# Designing a minibinder against a Capsulimonas DUF6314 domain-containing protein

Target sequence: MKGIPTTENSNRLLARLRRVRQLAFTASSNSDAGWNAKGEGVVAIDETSPEQIVFRETGHWIAPNGKRFRFHNVYRWTRLSEEVVRLEHLRMGVTRPVLLFDLTPSGEACWVSVTGHQCKQDCYTAELWVEESGVQLEWIVEGPERRDVIGYVYE

Starting binder: DDDDDYLASPGFWFFFDDFVIFLYVGKNDDETTFVIQLKDPDALDEAIDDAYELYAAQFNIDIDDISKYVNIELEQIGDNVYVLRIYR

Structure prediction before any mutation:
């Protein structure tokens, strides 16, 4: 029987992320009072080490009335172990990262947040799917009366 | 405290020359929360105006009439860091 897929899984995720050049996203809610948006942009990759890459994202966020707003995000992906990849936002700069999710494998091509983050009545979770053309990342906010989904397609 | 969790929560960041606006994506009970981080301390009014543009575009509100439809609360939570809450 051949080897250990777990180390290759986290390395394979980072290898796929390194090839990303563009993004599209949707934000949607099952509530009429919820936020809805879509957008698109480009991703510039900064490889800081074999275990860490930075996504520098720029693009446009498109409101329901069609107005476009420029956005810029900086996300950092870090391989913490064979089975854990950390996603952070560098909103406060590289010395004050904001932890978003630690992701762990759940099946062959799926990663899920390690635990849900409970804030008051809302639970924040993430799911990530690795595909041949890229990566899909869903961020889910689930409360008593609504569910909001932010979906990224990285290609 | 728990009210500071929006600094660590997922959401959307909007980059401008003199400030960053973070739209907190969370509970959706007619309250929208923006976190504003200024690069230029004098740019607060401009940042608030841009947050109003984001809100008005989402909810199809004429920005000249925004005070008819919403209430606002502004709180400073750090050096050059503000929370702007907009609710109906």
């Amino acid at each position: 029987m051949k080897g250990i897929p777990t180390t290759e899984n986290s390395n394979r995720l980072l290898a796929r992320l390194r090839r990303v050049r563009q993004l599209a996203f949707t934000a949607s809610s099952n509530s009429d009072a919820g936020w809805n948006a879509k957008g698109e942009g480009v991703v510039a990759i900064d490889e800081t080490s074999p275990e860490q890459i930075v996504f520098r994202e720029t693009g446009h966020w498109i409101a329901p009335n069609g107005k476009r707003f420029r956005f810029h995000n900086v996300y950092r992906w870090t391989r913490l172990s064979e089975e854990v990849v950390r996603l952070e936002h560098l909103r406060m700069g590289v010395t004050r990262p904001v932890l978003l999710f630690d992701l762990t494998p759940s099946g062959e091509a799926c990663w899920v947040s390690v635990t849900g983050h409970q804030c008051k009545q809302d639970c924040y979770t993430a799911e990530l799917w690795v595909e041949e053309s890229g990566v899909q990342l869903e961020w889910i906010v689930e409360g008593p009366e609504r569910r909001d989904v932010i979906g990224y397609v990285y290609e | 405290d728990d009210d500071d969790d929006y600094l660590a929560s997922p959401g959307f960041w909007f980059f401008f020359d003199d400030f960053v606006i973070f739209l907190y994506v969370g509970k959706n009970d007619d309250e929208t929360t923006f976190v504003i981080q200024l690069k230029d301390p004098d740019a607060l009014d401009e940042a608030i105006d841009d947050a109003y543009e984001l809100y008005a575009a989402q909810f199809n509100i004429d920005i000249d009439d925004i005070s008819k439809y919403v209430n606002i609360e502004l709180e400073q939570i750090g050096d050059n860091v503000y929370v702007l809450r907009i609710y109906r």

All structures and binding outcomes here were computed, not measured.

## 1. D5Y+F15E+F22Y+T32S

Introducing D5Y+F15E+F22Y+T32S gave tighter predicted binding. In a binder loop, Y5 packed against target K120 as well as C119. Strand residue E15 only grazed target H72, where phenylalanine had packed, while Y22 and S32 kept their contacts with target R91 and W35. No edit could be credited alone, and all four entered the parent sequence, the best design so far.

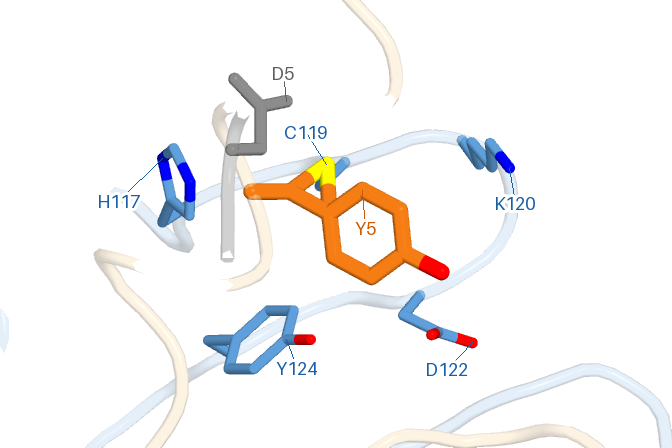
D5Y near target C119 and K120, with the old side chain gray, the new one orange and target residues blue. The close-ups each come from a single predicted structure, whose polar contacts are dashed; a bond that most other predictions lack is treated as absent in the text.

## 2. N60M

Predicted binding after N60M was essentially unchanged. Binder loop residue N60 had only brushed target N65, whereas methionine packed against both P64 and N65. The extra contact brought no clear benefit, so the parent sequence stayed.

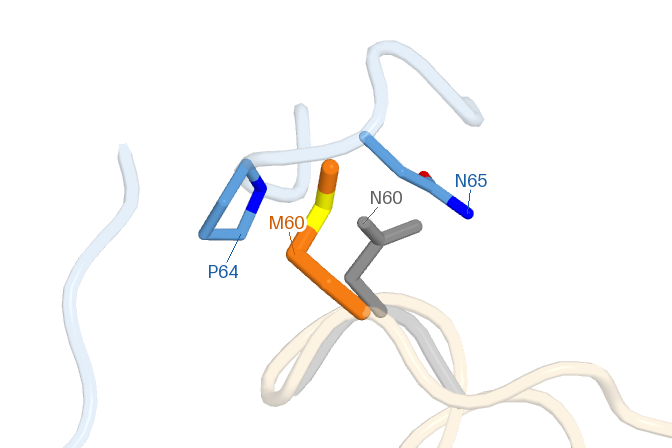
N60M beside target P64 and N65.

## 3. A8R+Y22L

A8R+Y22L left the modelled binder neither tighter nor looser than the parent sequence. Binder loop position 8 traded target H117 for V98, and L22 packed against target R91 as tyrosine had, suggesting that a ring was optional there. Neither edit was kept.

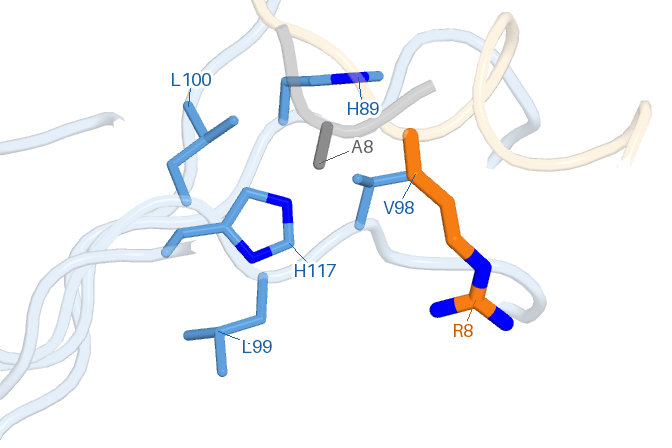
A8R near target V98 and H117.

## 4. F34L

With F34L, predicted binding held steady. The binder's strand phenylalanine had packed against target W35, which the smaller leucine hardly reached. That contact seemed dispensable, but with nothing gained overall, F34 stayed.

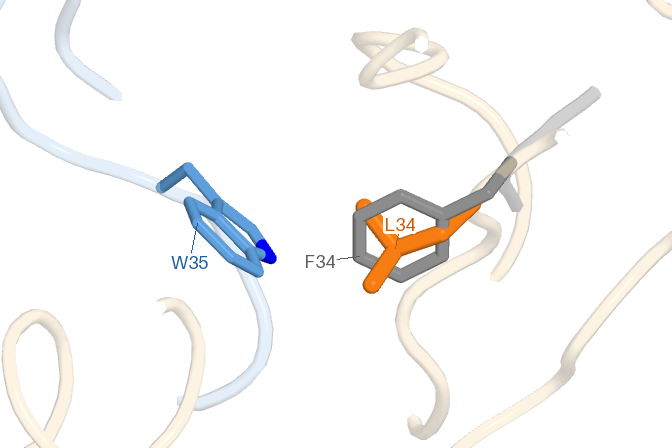
F34L beside target W35.

## 5. G26A+Q37N+L54E+R88M

After G26A+Q37N+L54E+R88M, predicted binding fell sharply, and no reliable complex emerged. Binder G26, Q37 and R88 had touched the target only lightly, but helix residue L54 had packed against target F69. Placing a charge against that ring may have been costly, as may adding a side chain at G26. The set was discarded.

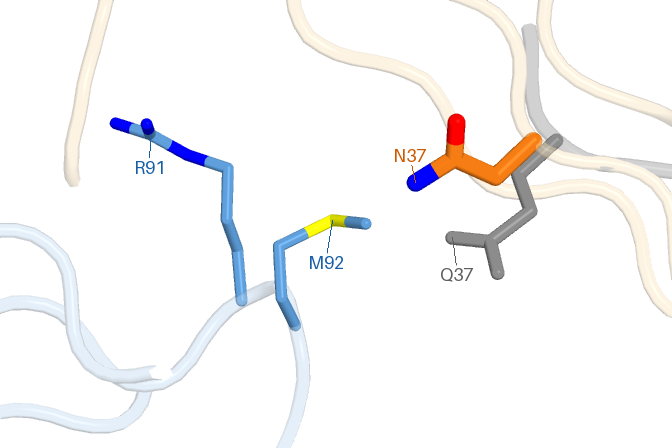
Q37N near target R91 and M92, with the variant laid onto the parent's pose.

## 6. Q58N

Q58N made the binder much tighter in the prediction. Shorter by one methylene, this helix side chain still hydrogen-bonded to the target backbone at G34 and N36 and packed against W35 and P64. Nearby, binder Y55 gained packing on target W35, and binder A57 formed a backbone hydrogen bond with target N65. I suspect the shorter amide let the helix seat more snugly. This became the parent sequence.

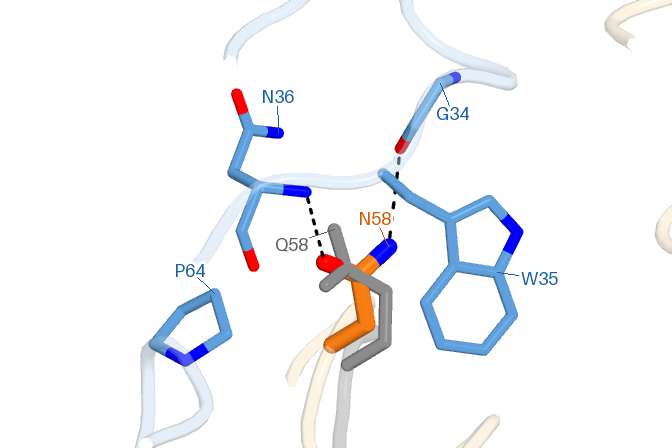
Q58N among target G34, W35, N36 and P64.

## 7. G11P+E15N+S32E+F59V

Introducing G11P+E15N+S32E+F59V gave far looser predicted binding, with no dependable pose. The backbone of binder G11 had hydrogen-bonded to target N73, and proline, with its constrained ring and no amide hydrogen, suits such a strand position poorly. The other edits put contacts with target H72 and W35 at risk, so the cause remained open. None was kept.

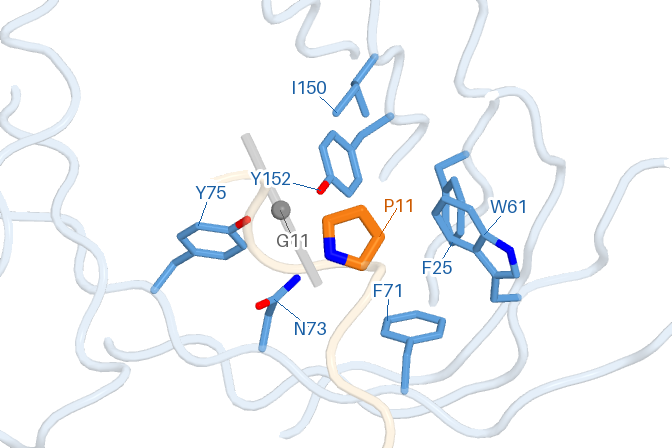
G11P near target F71, N73 and Y75, with the variant laid onto the parent's pose.

## 8. L23I+N58A

Predicted binding after L23I+N58A was greatly reduced. Binder strand residue 23 kept its packing on target W35 but lost W61. Alanine at binder position 58, lacking an amide, gave up the hydrogen bonds to target G34 and N36 and the packing on P64. Either loss could have mattered, and both edits were dropped.

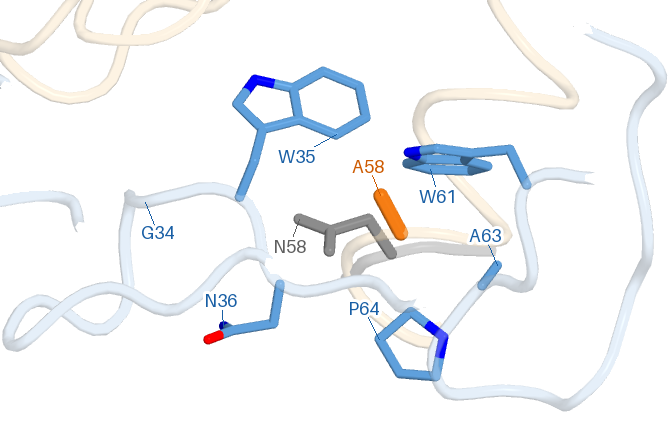
N58A near target G34, W35, N36 and P64.

## 9. L7V+S9F+N58L+F59N

L7V+S9F+N58L+F59N made the modelled binder much looser, and it found no convincing pose. Leucine could not supply the side-chain hydrogen bonds of binder N58, and F59N removed a ring that had lain against target A33, G34 and W35. S9F also added bulk to a binder loop beside target Y124. These effects could not be separated, and the parent sequence stood.

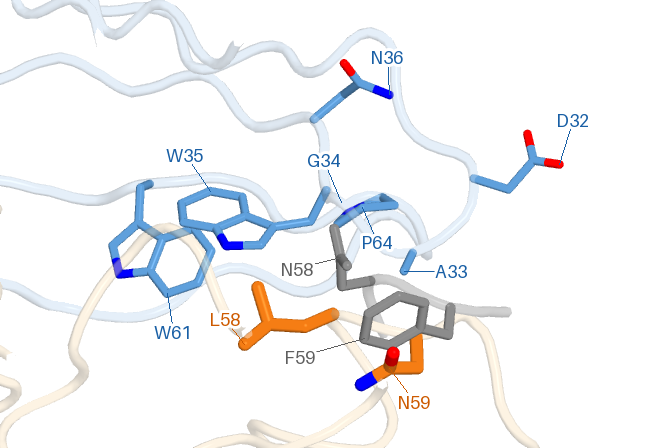
N58L and F59N near target A33, G34, W35 and N36.

## 10. Y55F+A57D

With Y55F+A57D, predicted binding became far looser. On the binder helix, F55 still packed against target W35, while D57 added a hydrogen bond to target N65 and a salt bridge with K67. However, binder E53 lost its own bridge to K67, and binder E15 lost its hydrogen bonds to target R70 and H72. The new polar contacts may have displaced more useful ones. Neither edit was retained.

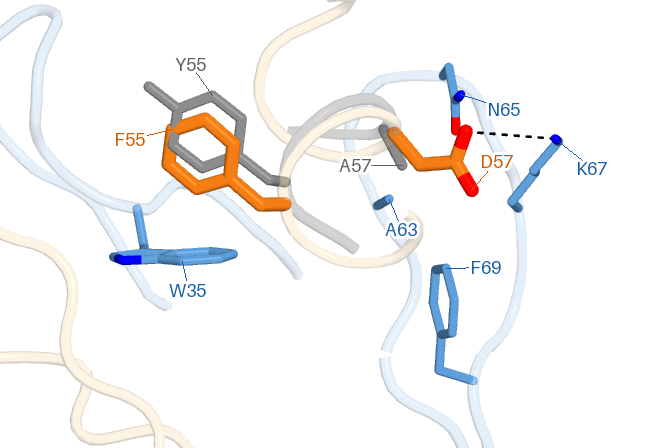
A57D and Y55F near target W35, N65, K67 and F69.

## 11. K27D

After K27D, predicted binding dropped steeply. Binder loop residue K27 had only skimmed target R146, and aspartate made a backbone hydrogen bond to it, though no salt bridge. Farther away, binder G11 and E15 lost their backbone hydrogen bonds to target N73 and R70. A seemingly attractive charge swap may thus have disturbed the strand pairing, and K27 stayed.

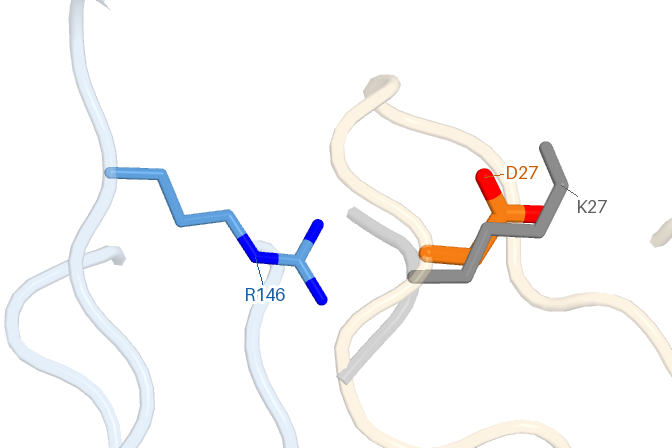
K27D beside target R146.

## 12. L23I+E53K

L23I+E53K produced a much looser binder in the prediction. Binder I23 again lost target W61, hinting that a beta-branched side chain fitted less well than leucine, although this edit was never tested alone. On the binder helix, E53K removed the salt bridge with target K67 by reversing the charge. Both edits were discarded.

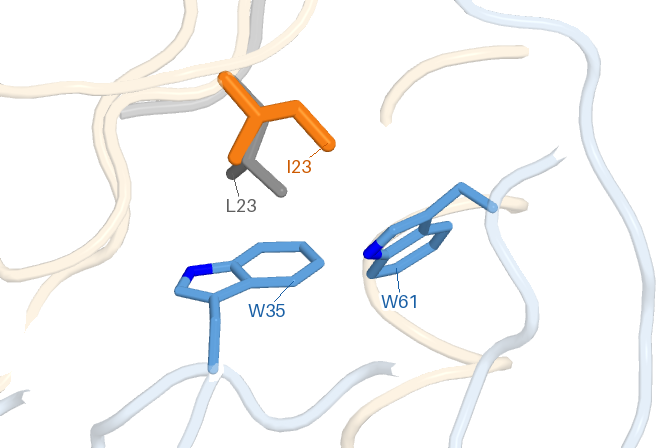
L23I beside target W35 and W61.

## 13. E15L+V81E

Introducing E15L+V81E tightened predicted binding. Binder L15 kept the backbone hydrogen bond with target R70 and replaced glutamate's hydrogen bond to H72 with packing across R70, F71 and H72. Binder position 81 had no consistent target contact before or after, so leucine was the likelier contributor, though it was not isolated. Both edits entered the parent sequence.

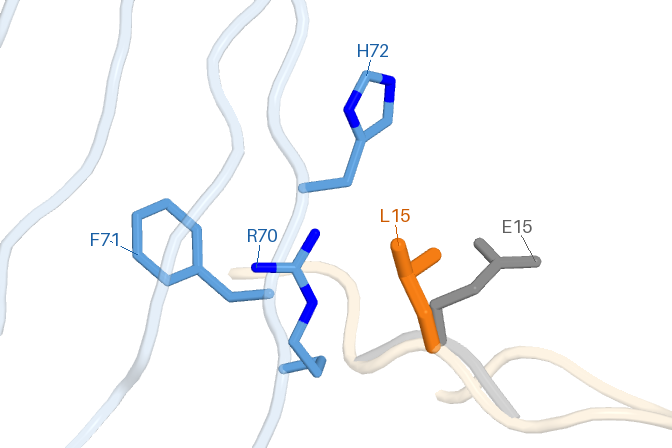
E15L against target R70, F71 and H72.

## 14. G26Y

Predicted binding after G26Y was severely reduced, leaving no trustworthy pose. This binder loop glycine had sat in light contact with target D122, Y124, V141, R146 and D148. Tyrosine probably lacked room, or the loop needed glycine's backbone freedom. Either would also fit the design containing G26A. Glycine was kept.

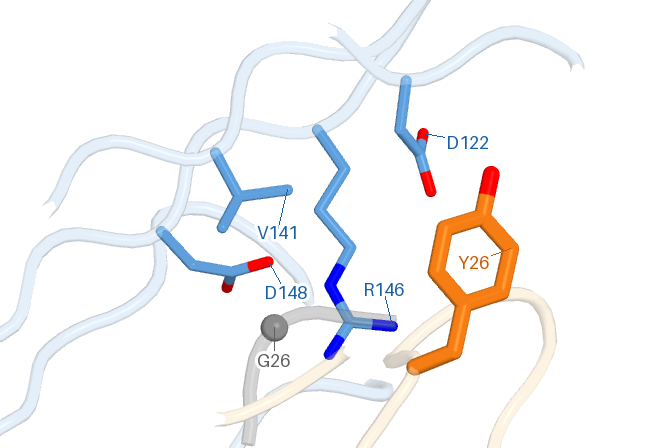
G26Y near target D122, V141, R146 and D148, with the variant laid onto the parent's pose.

## 15. D1S+F34Y

D1S+F34Y made the binder far looser in the prediction, with no credible complex. Binder D1 had made no lasting target contact, while F34 had packed against target W35. Since leucine had been tolerated at 34, an ill-placed hydroxyl seemed a likelier problem than lost packing, but the contacts did not settle it. Neither edit was kept.

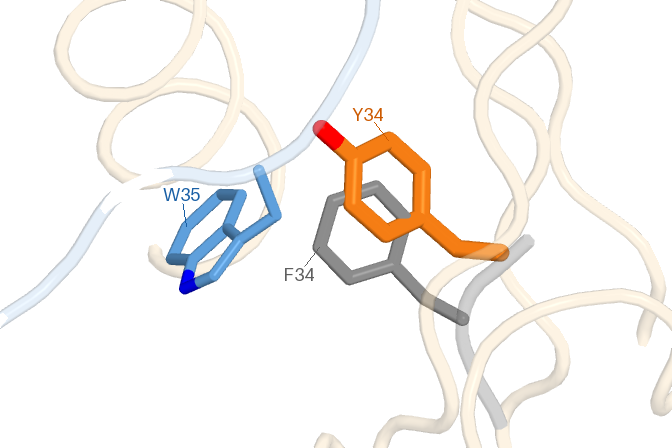
F34Y beside target W35.

## 16. F14Y

With F14Y, predicted binding became much looser. The binder's strand tyrosine still packed against target W61 and F69, but the pose shifted, and binder F12 lost its packing on target W61 and F71. The added hydroxyl was presumably hard to accommodate in this aromatic cluster, and the edit was dropped.

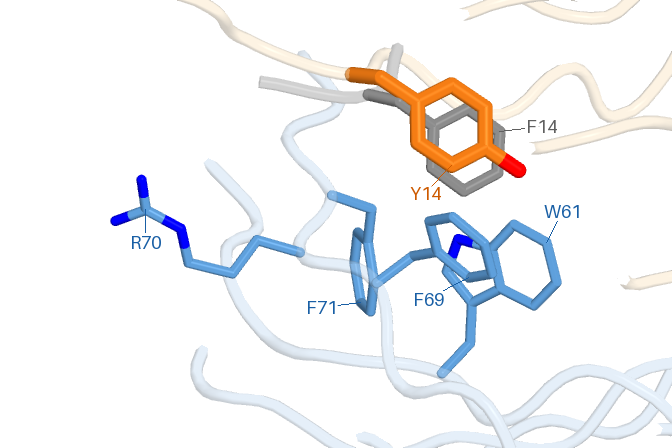
F14Y among target W61, F69 and F71.

## What this target wants from a binder

The best design came from design 13 and carried D5Y+F15L+F22Y+T32S+Q58N+V81E relative to the start. Its interface was confidently modelled, and its predicted binding was far tighter.

Final binder: DDDDYYLASPGFWFLFDDFVIYLYVGKNDDESTFVIQLKDPDALDEAIDDAYELYAANFNIDIDDISKYVNIELEQIGDNEYVLRIYR

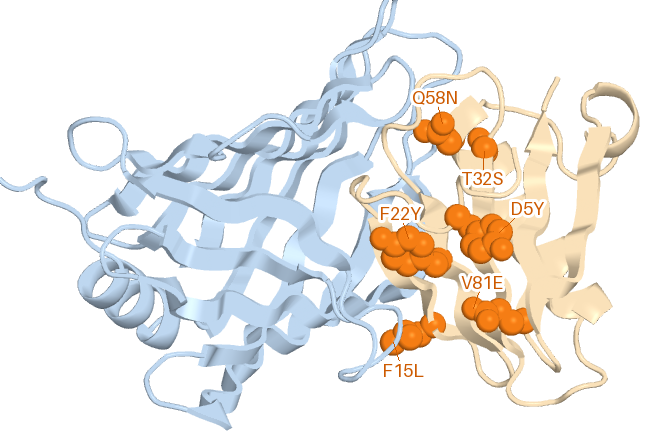
The final complex, with the target pale blue, the binder pale orange and side chains that differ from the start as orange spheres.

The predictions favored a binder strand, residues 11 to 15, hydrogen-bonded through its backbone along target R70 to N73. Several much weaker predicted binders lost part of this pairing. Nonpolar binder residues F12, F14, L23 and V25 gathered around target W61, with P10 against target W139 and L15 across R70 to H72.

On the binder helix, the clearest preference was asparagine at 58, a short amide reaching the backbone around target W35. The best design also kept an acid at 53 for target K67, leucine and alanine at 54 and 57 against target F69, and phenylalanine at 59 against target W35. Binder positions 8, 22 and 60 tolerated the changes tried, and 34 accepted leucine.

The predictions argued against a hydroxyl on binder F14, bulk at G26 and aspartate at 27. They also disfavored L23I and removing the amide at 58, though only in combination with other edits. Extra contacts alone did not ensure tighter predicted binding, particularly when the strand pairing or aromatic packing suffered.